A phenylalanine in a loop of the target, a VRR-NUC domain protein from Lactobacillales, formed the focus of the site approached by a 120-residue nanobody. All structures and outcomes here were computed rather than measured, with each mutation's effect inferred from a prediction of the interface.

Target sequence: MLPEKKVENEIKKYLDHIGAYHIKIHGSAFMPAGTPDILACVKGVFVGIEVKKPKGGRVSDLQKLKIKQIEQAGGIGIVANDVLVVQERFEREHLV

Starting nanobody: QVQLVESGGGLVQAGGSLRLSCAASGSGFTVLPMGWYRQAPGKQRELVAAIFSETNIQYGDFVKGRFTISRGNAKNTVYLQMNSLSVEDTAVYYCGALVALETRDVYDYWGQGTQVTVSS

The predicted pose of the binder on its target:
Amino acid sequence: MLPEKKVENEIKKYLDHIGAYHIKIHGSAFMPAGTPDILACVKGVFVGIEVKKPKGGRVSDLQKLKIKQIEQAGGIGIVANDVLVVQERFEREHLV
Amino acid sequence: QVQLVESGGGLVQAGGSLRLSCAASGSGFTVLPMGWYRQAPGKQRELVAAIFSETNIQYGDFVKGRFTISRGNAKNTVYLQMNSLSVEDTAVYYCGALVALETRDVYDYWGQGTQVTVSS
């Protein structure tokens, strides 16, 4: 299993555990460039999660822009190389 | 599995028209945006038209009002009306769809392509 896929699976398990609805986007010519890998609804909040491998993951300028656009709209944008990044952010936002 | 089937390609004289059709078939899925890309020899695949909703349609720059994408009564079908064709429109035209599976995974699916050849 690729390192990034392991992180992704841990995040999906955590999202299931807290009752969040989520979908996985598998790259697309029909989606805007930089769309996060996982889109979720957590207590009514739109969440975009860009999944990276534990070490050496890069965040493109388009990914940064999409994260910023989500945040400007009142949602949550996360770049996560570990499920703990997601957990800690949700605790800070009082979603869990 | 999801399958996309194109039809309507063929040989046409410059200035002529063709209507391409594409239907998504299978079970256990929801079809989201659908559209058409094309690829001519030695070129990269390029957007022709994509329909995201009845009010959100995108065309490639080269279309210049000559082509119209529409969705059929069954939401899994799209059409491409191509008018005022020129030799530069000669390419393989691929139908594509963004498909949400019951597993909540979202993928692109592509047809095999249909050849459009415009003769002068």
């Amino acid at each position: 299993m690729l390192p990034e896929k392991k992180v992704e699976n841990e995040i999906k398990k955590y999202l299931d555990h807290i009752g969040a609805y989520h979908i996985k986007i598998h790259g697309s010519a029909f989606m805007p460039a930089g769309t996060p890998d996982i889109l979720a609804c957590v207590k009514g909040v739109f969440v975009g999660i860009e999944v990276k491998k534990p070490k050496g993951g890069r965040v493109s300028d388009l990914q940064k822009l999409k994260i910023k656009q989500i945040e400007q709209a009142g949602g949550i944008g996360i770049v996560a190389n570990d499920v703990l990044v997601v957990q800690e952010r949700f605790e800070r936002e009082h979603l869990v | 599995q999801v399958q996309l089937v194109e039809s309507g390609g063929g040989l046409v004289q410059a200035g002529g028209s063709l209507r391409l059709s594409c239907a998504a078939s299978g079970s256990g899925f929801t079809v989201l945006p659908m559209g058409w890309y094309r690829q001519a020899p030695g070129k990269q695949r390029e957007l022709v038209a994509a329909i995201f909703s009845e009010t959100n349609i995108q065309y490639g720059d080269f279309v210049k009002g000559r082509f119209t994408i529409s969705r059929g009564n069954a939401k899994n079908t799209v059409y491409l009306q191509m008018n005022s064709l020129s030799v530069e429109d000669t390419a393989v035209y691929y139908c594509g769809a963004l498909v949400a599976l019951e597993t909540r995974d979202v993928y692109d699916y592509w047809g095999q392509g249909t050849q459009v050849t415009v003769s002068s």

Numbering runs sequentially along each chain and follows no antibody scheme. In the starting complex, the target's Phe30 was surrounded by the nanobody's Pro33, Tyr37, Ala50, Phe52, Leu98, Asp108 and Trp110. Nearby, CDR3 lay along a target strand, making backbone hydrogen bonds to its Lys24 and His26. Each step introduced one mutation into the parent, the best nanobody up to that point.

## Step 1: V106Q

The V106Q variant's predicted grip on the target was far looser than the parent's. Val106, in CDR3, had paired its backbone with target Lys24 and His26 while resting against Ile25. The variant could not be placed reliably on the target, but a longer, polar glutamine plausibly made a poor neighbor for isoleucine.

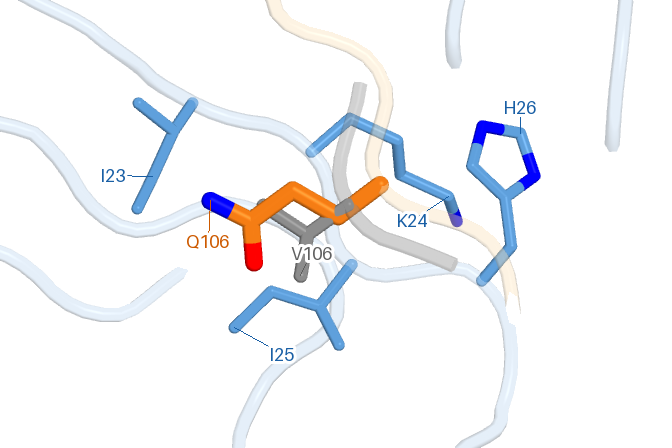
V106Q beside target Ile23 to His26, with the old side chain in gray, the new one in orange and target residues in blue. Here and below, any dashes link polar atoms that lie close in one sampled model; the text follows the consensus of the predictions, so the two can differ.

## Step 2: D108W

When D108W was modeled, it appeared to impair binding severely. Asp108, in CDR3, had touched target Ser28 and Phe30 and formed a hydrogen bond to the backbone of Ala29. No dependable complex emerged with tryptophan, whose large ring probably could neither fit against this loop nor replace the carboxylate as an acceptor.

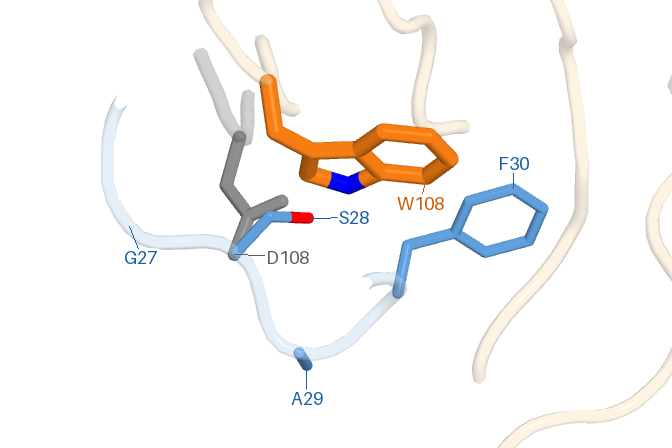
D108W with target Gly27, Ser28, Ala29 and Phe30.

## Step 3: G35K

G35K was a heavy loser for predicted binding. Gly35, in CDR1, had only grazed target Phe30, and the lysine variant had no well-defined binding mode. A glycine can matter for the space it leaves, and a long, charged side chain may have intruded on the room needed by the target's ring.

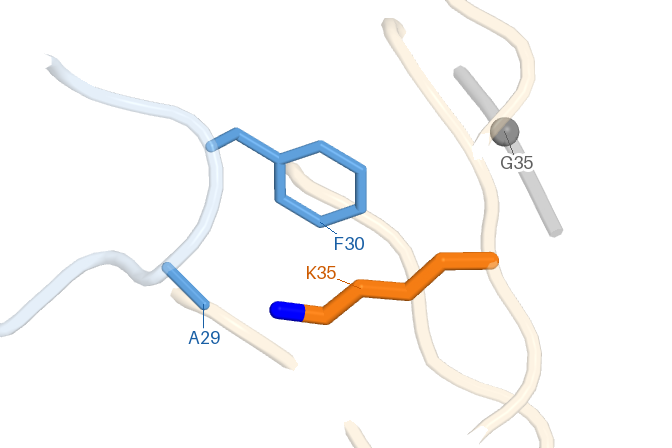
G35K near target Ala29 and Phe30.

## Step 4: Y107F

The Y107F variant was predicted to bind far worse. Tyr107, in CDR3, had leaned on target His26, and removing its hydroxyl left the nanobody's placement uncertain. That contact alone did not explain so large a loss, although the position may have favored a polar tip.

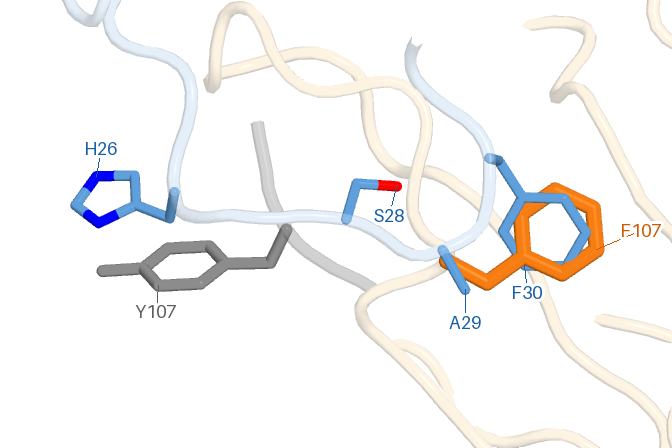
Y107F, superimposed on the parent's pose, with target His26, Ser28, Ala29 and Phe30.

## Step 5: G96Y

Against the parent, G96Y lost by a wide margin on computed affinity. Gly96, in CDR3, had sat just within reach of target Phe30. The variant gave no trustworthy arrangement to inspect, but the added ring likely crowded the pocket that received the phenylalanine.

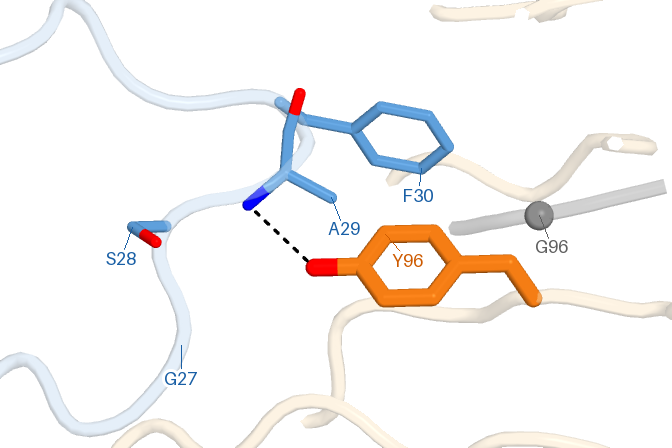
G96Y beside the target loop from Gly27 to Phe30.

## Step 6: V106I

With V106I applied, expected binding was reduced. Isoleucine kept the branched, nonpolar character of the valine that had met target Ile25, yet its contacts could not be assigned with confidence. The loss was milder than with glutamine, suggesting that hydrophobicity suited this position but that size also mattered.

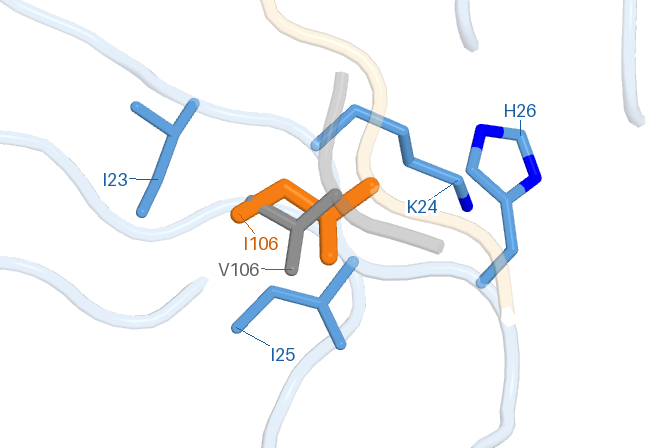
V106I with target Ile23, Lys24, Ile25 and His26.

## Step 7: D108L

The modeled hold of the D108L variant was much weaker than the parent's, and no convincing complex was obtained. Leucine is far closer to aspartate in size than tryptophan is, but its side chain cannot hydrogen-bond to the backbone of target Ala29. Together, the two substitutions pointed to a need for polarity here.

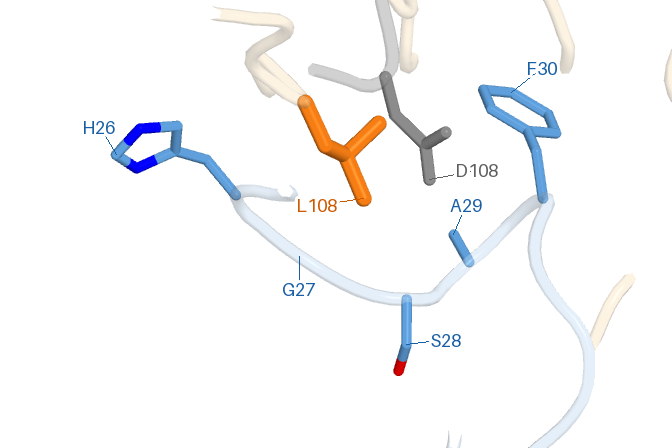
D108L alongside target residues His26 to Phe30.

## Step 8: D105I

Modeling D105I indicated greatly impaired binding. Asp105, in CDR3, had lain against target His26 and shared a hydrogen bond with it. The variant's position was unresolved, but a hydrocarbon side chain could not have supplied that bond, a likely reason for the loss.

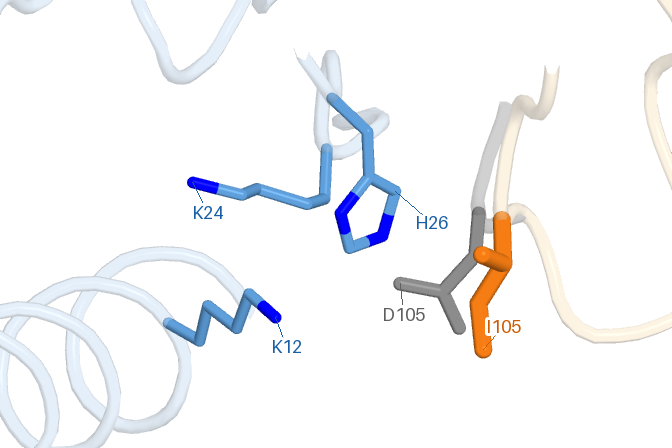
D105I with target Lys12, Lys24 and His26.

## Step 9: G35M

G35M counted as a loser for predicted binding, though less so than G35K. The faint contact of Gly35 with target Phe30 again gave way to an uncertain complex. Flexible, uncharged methionine may have been easier to accommodate beside the ring than lysine while still taking up too much room. The starting design remained the parent.

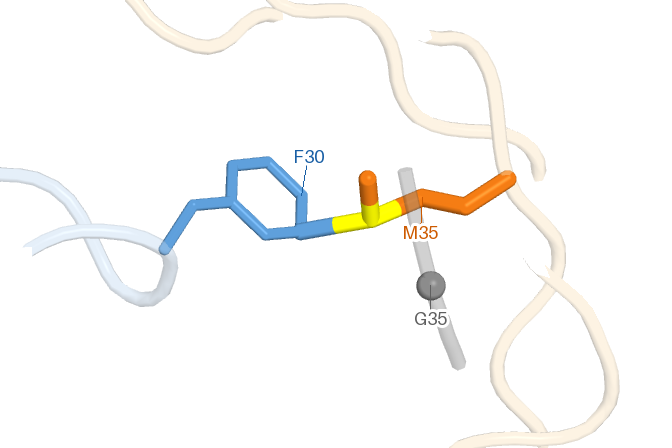
G35M next to target Phe30.

## Step 10: F52Y

The F52Y variant was predicted to bind the target better. Phe52, in CDR2, had made a nonpolar contact with target Phe30, whereas Tyr52 formed a hydrogen bond to that residue's backbone. The hydroxyl apparently supplied a polar partner for the loop without sacrificing the aromatic ring. This variant became the parent.

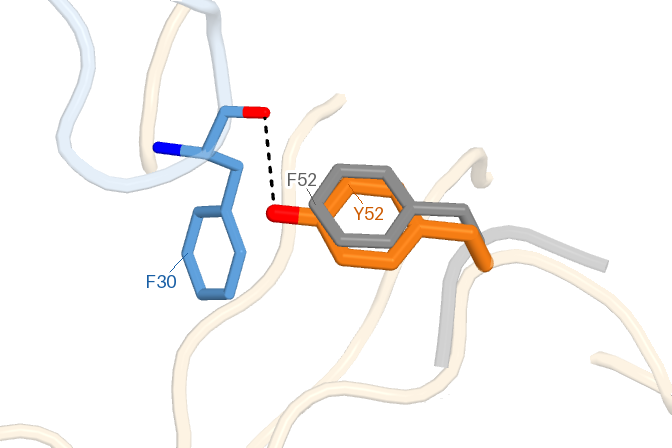
F52Y and target Phe30.

## Step 11: R104F

Compared with the new parent, R104F lost on predicted affinity. Arg104, in CDR3, had formed a salt bridge with target Asp16, stretched across Tyr21, His22 and Ile23, and paired its backbone with Lys24. Phenylalanine retained the backbone bond and the contacts with Tyr21 and Ile23, but gave up Asp16 and His22. Nonpolar packing seemingly could not make up for the missing charge pair.

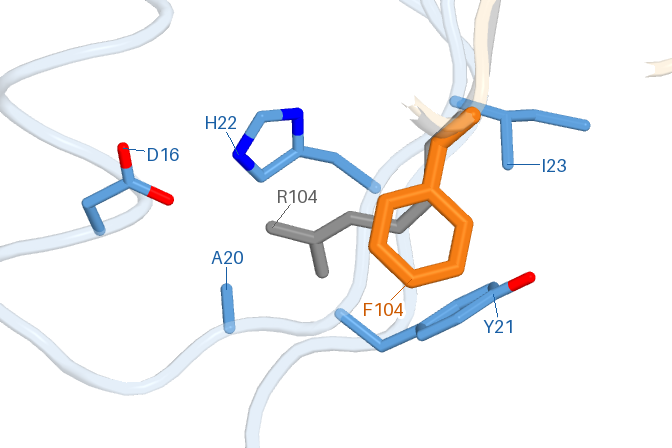
R104F with target Asp16 and Ala20 to Ile23.

## Step 12: R104D

With R104D in place, computed binding was sharply reduced. Aspartate kept only the backbone bond to target Lys24 and the contact with Ile23, and elsewhere the nanobody's Pro33 parted from target Phe30. Losing Tyr21 as well as the salt bridge, while bringing a like charge toward Asp16, could explain why it fared worse than phenylalanine.

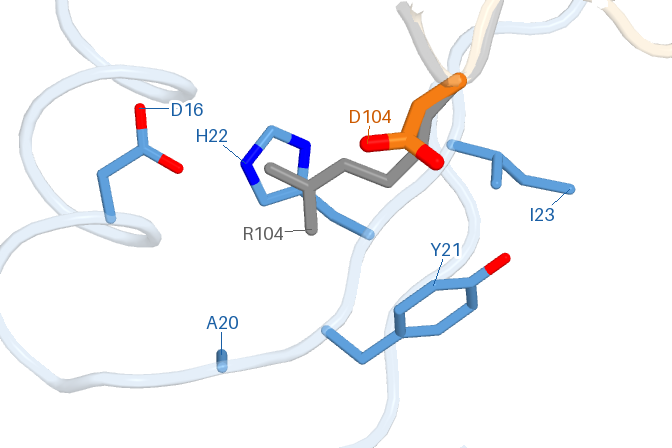
R104D with target Asp16, Ala20, Tyr21, His22 and Ile23.

## Step 13: A100L

The A100L variant's predicted grip was tighter than the parent's. Ala100, in CDR3, had made no consistent contact with the target, while leucine just brushed its Tyr21 and Ile23. Reaching toward these hydrophobic strand residues may have helped, although such light contacts only partly explained the gain. A100L was carried forward with F52Y.

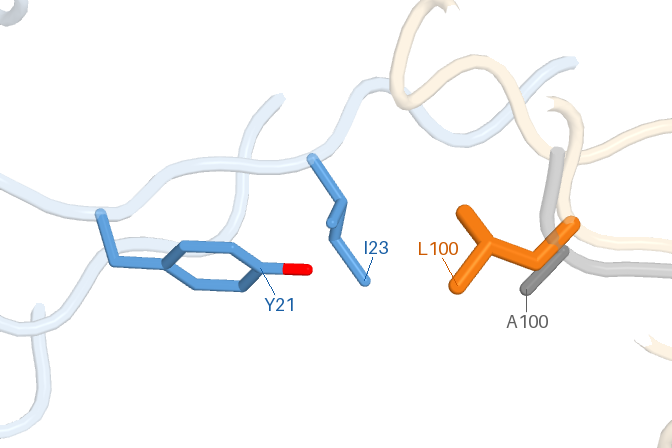
A100L with target Tyr21 and Ile23.

## Step 14: Y107Q

Y107Q, when modeled, appeared to enhance binding. Glutamine rested against target His26 as tyrosine had, so the contacts offered no clear cause. Taken with Y107F, tested on an earlier parent, the result suggested that a polar end group mattered more here than an aromatic ring. The parent became F52Y+A100L+Y107Q.

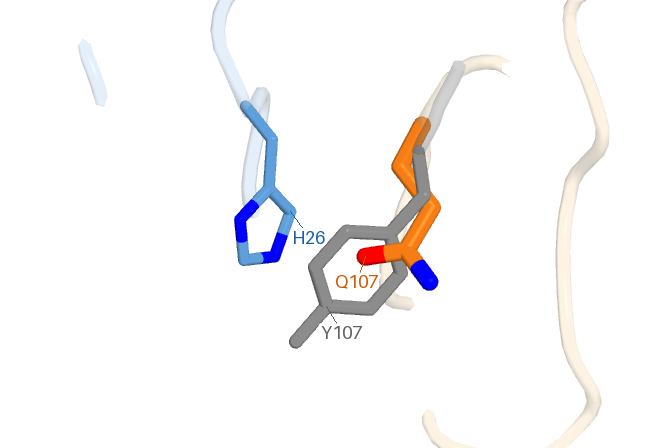
Y107Q beside target His26.

## Step 15: V106A

V106A came out a loser for computed binding. In this parent, Val106 touched both Ile23 and Ile25 of the target. Alanine preserved the backbone bonds to target Lys24 and His26 but reached neither isoleucine, and closer packing of the nanobody's Leu100 against Ile23 did not compensate. Backbone pairing apparently needed the support of a well-fitted side chain.

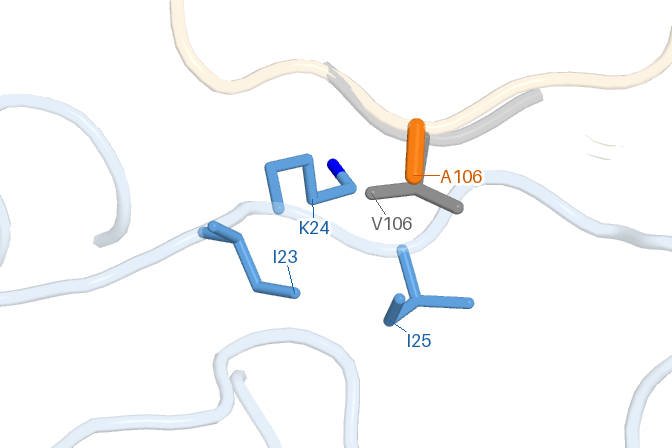
V106A with target Ile23, Lys24 and Ile25.

## Step 16: D105L

The D105L variant was expected to bind far worse. Leucine lay against target Lys24 and His26, but the hydrogen bond from Asp105 to His26 was gone. As with isoleucine at this position, added nonpolar surface seemed a poor exchange for a specific polar interaction.

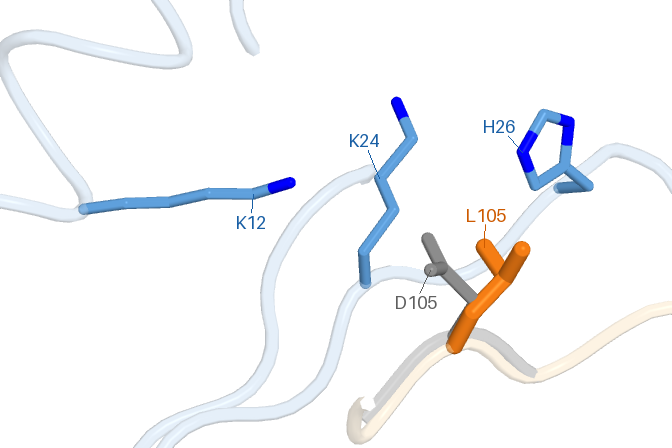
D105L near target Lys12, Lys24 and His26.

## Step 17: A50M

A50M fell far behind the parent on modeled affinity. Methionine at this CDR2 position still touched target Phe30, as alanine had, but the nanobody's Tyr52 lost both its packing against that residue and its hydrogen bond to the backbone. The larger side chain probably wedged the target loop away from Tyr52, keeping its own contact at a neighbor's expense.

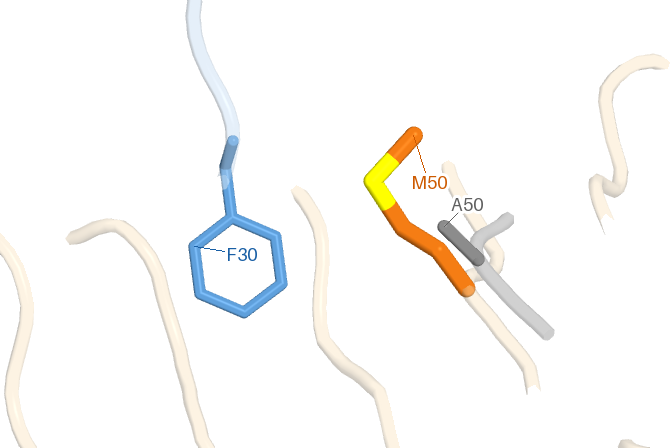
A50M beside target Phe30.

## Step 18: V106Q

With V106Q applied to the current parent, predicted binding was greatly reduced. This time the contacts could be read: glutamine maintained the backbone bonds to target Lys24 and His26 and still met Ile25, but no longer Ile23. Its failure in both backgrounds supported the inference that an amide was ill suited to this hydrophobic patch.

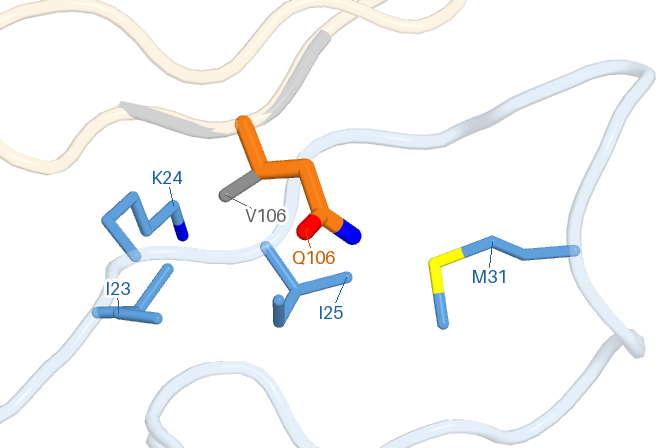
V106Q with target Ile23, Lys24, Ile25 and Met31.

## Step 19: G35F

The G35F variant's computed hold on the target was far looser. The new ring pressed against target Phe30, which glycine had scarcely reached. However, the nanobody's Pro33 lost touch with Phe30, and its Tyr37 lost both its packing and its hydrogen bond with target Ala29. Filling the space seemed to unseat the loop, consistent with the lysine and methionine results.

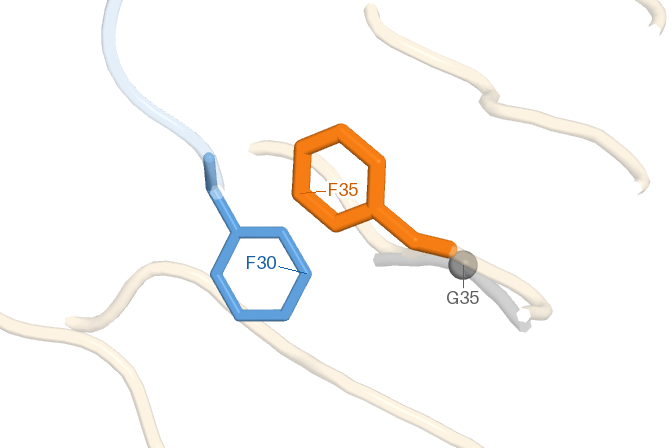
G35F and target Phe30.

## The final design

The best design in the series was F52Y+A100L+Y107Q. It was predicted to bind far better than the starting nanobody, and its interface was modeled with confidence.

Final nanobody: QVQLVESGGGLVQAGGSLRLSCAASGSGFTVLPMGWYRQAPGKQRELVAAIYSETNIQYGDFVKGRFTISRGNAKNTVYLQMNSLSVEDTAVYYCGALVLLETRDVQDYWGQGTQVTVSS

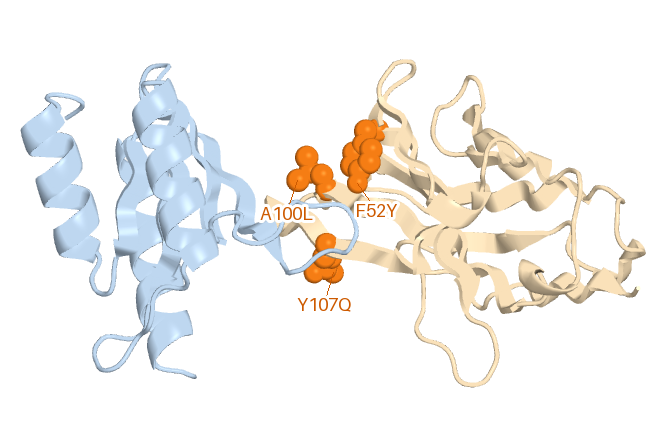
The whole final complex, with the target in pale blue, the nanobody in pale orange and the side chains introduced by F52Y+A100L+Y107Q as orange spheres.

Around the target's Phe30, the predictions favored a largely hydrophobic pocket with room left inside. The nanobody's Pro33, Tyr37, Ala50, Tyr52, Leu98 and Trp110 lined it, and glycine at positions 35 and 96 and alanine at 50 outperformed every larger replacement tried. Polar groups secured the loop, with Tyr37 and Asp108 bonding to the backbone of target Ala29, Asp108 also to Ser28, and Tyr52 to the backbone of Phe30.

Along the target strand, they favored CDR3 backbone pairing with Lys24 and His26, supported by side chains matched to their neighbors. That meant arginine at 104 for target Asp16, aspartate at 105 and polar glutamine at 107 for His26, valine at 106 for Ile23 and Ile25, and leucine at 100 reaching toward Tyr21 and Ile23. The changes they disfavored were added bulk in the pocket, nonpolar replacements at 105, 107 or 108, loss or reversal of the charge at 104, and a side chain at 106 that was smaller, larger or more polar than valine.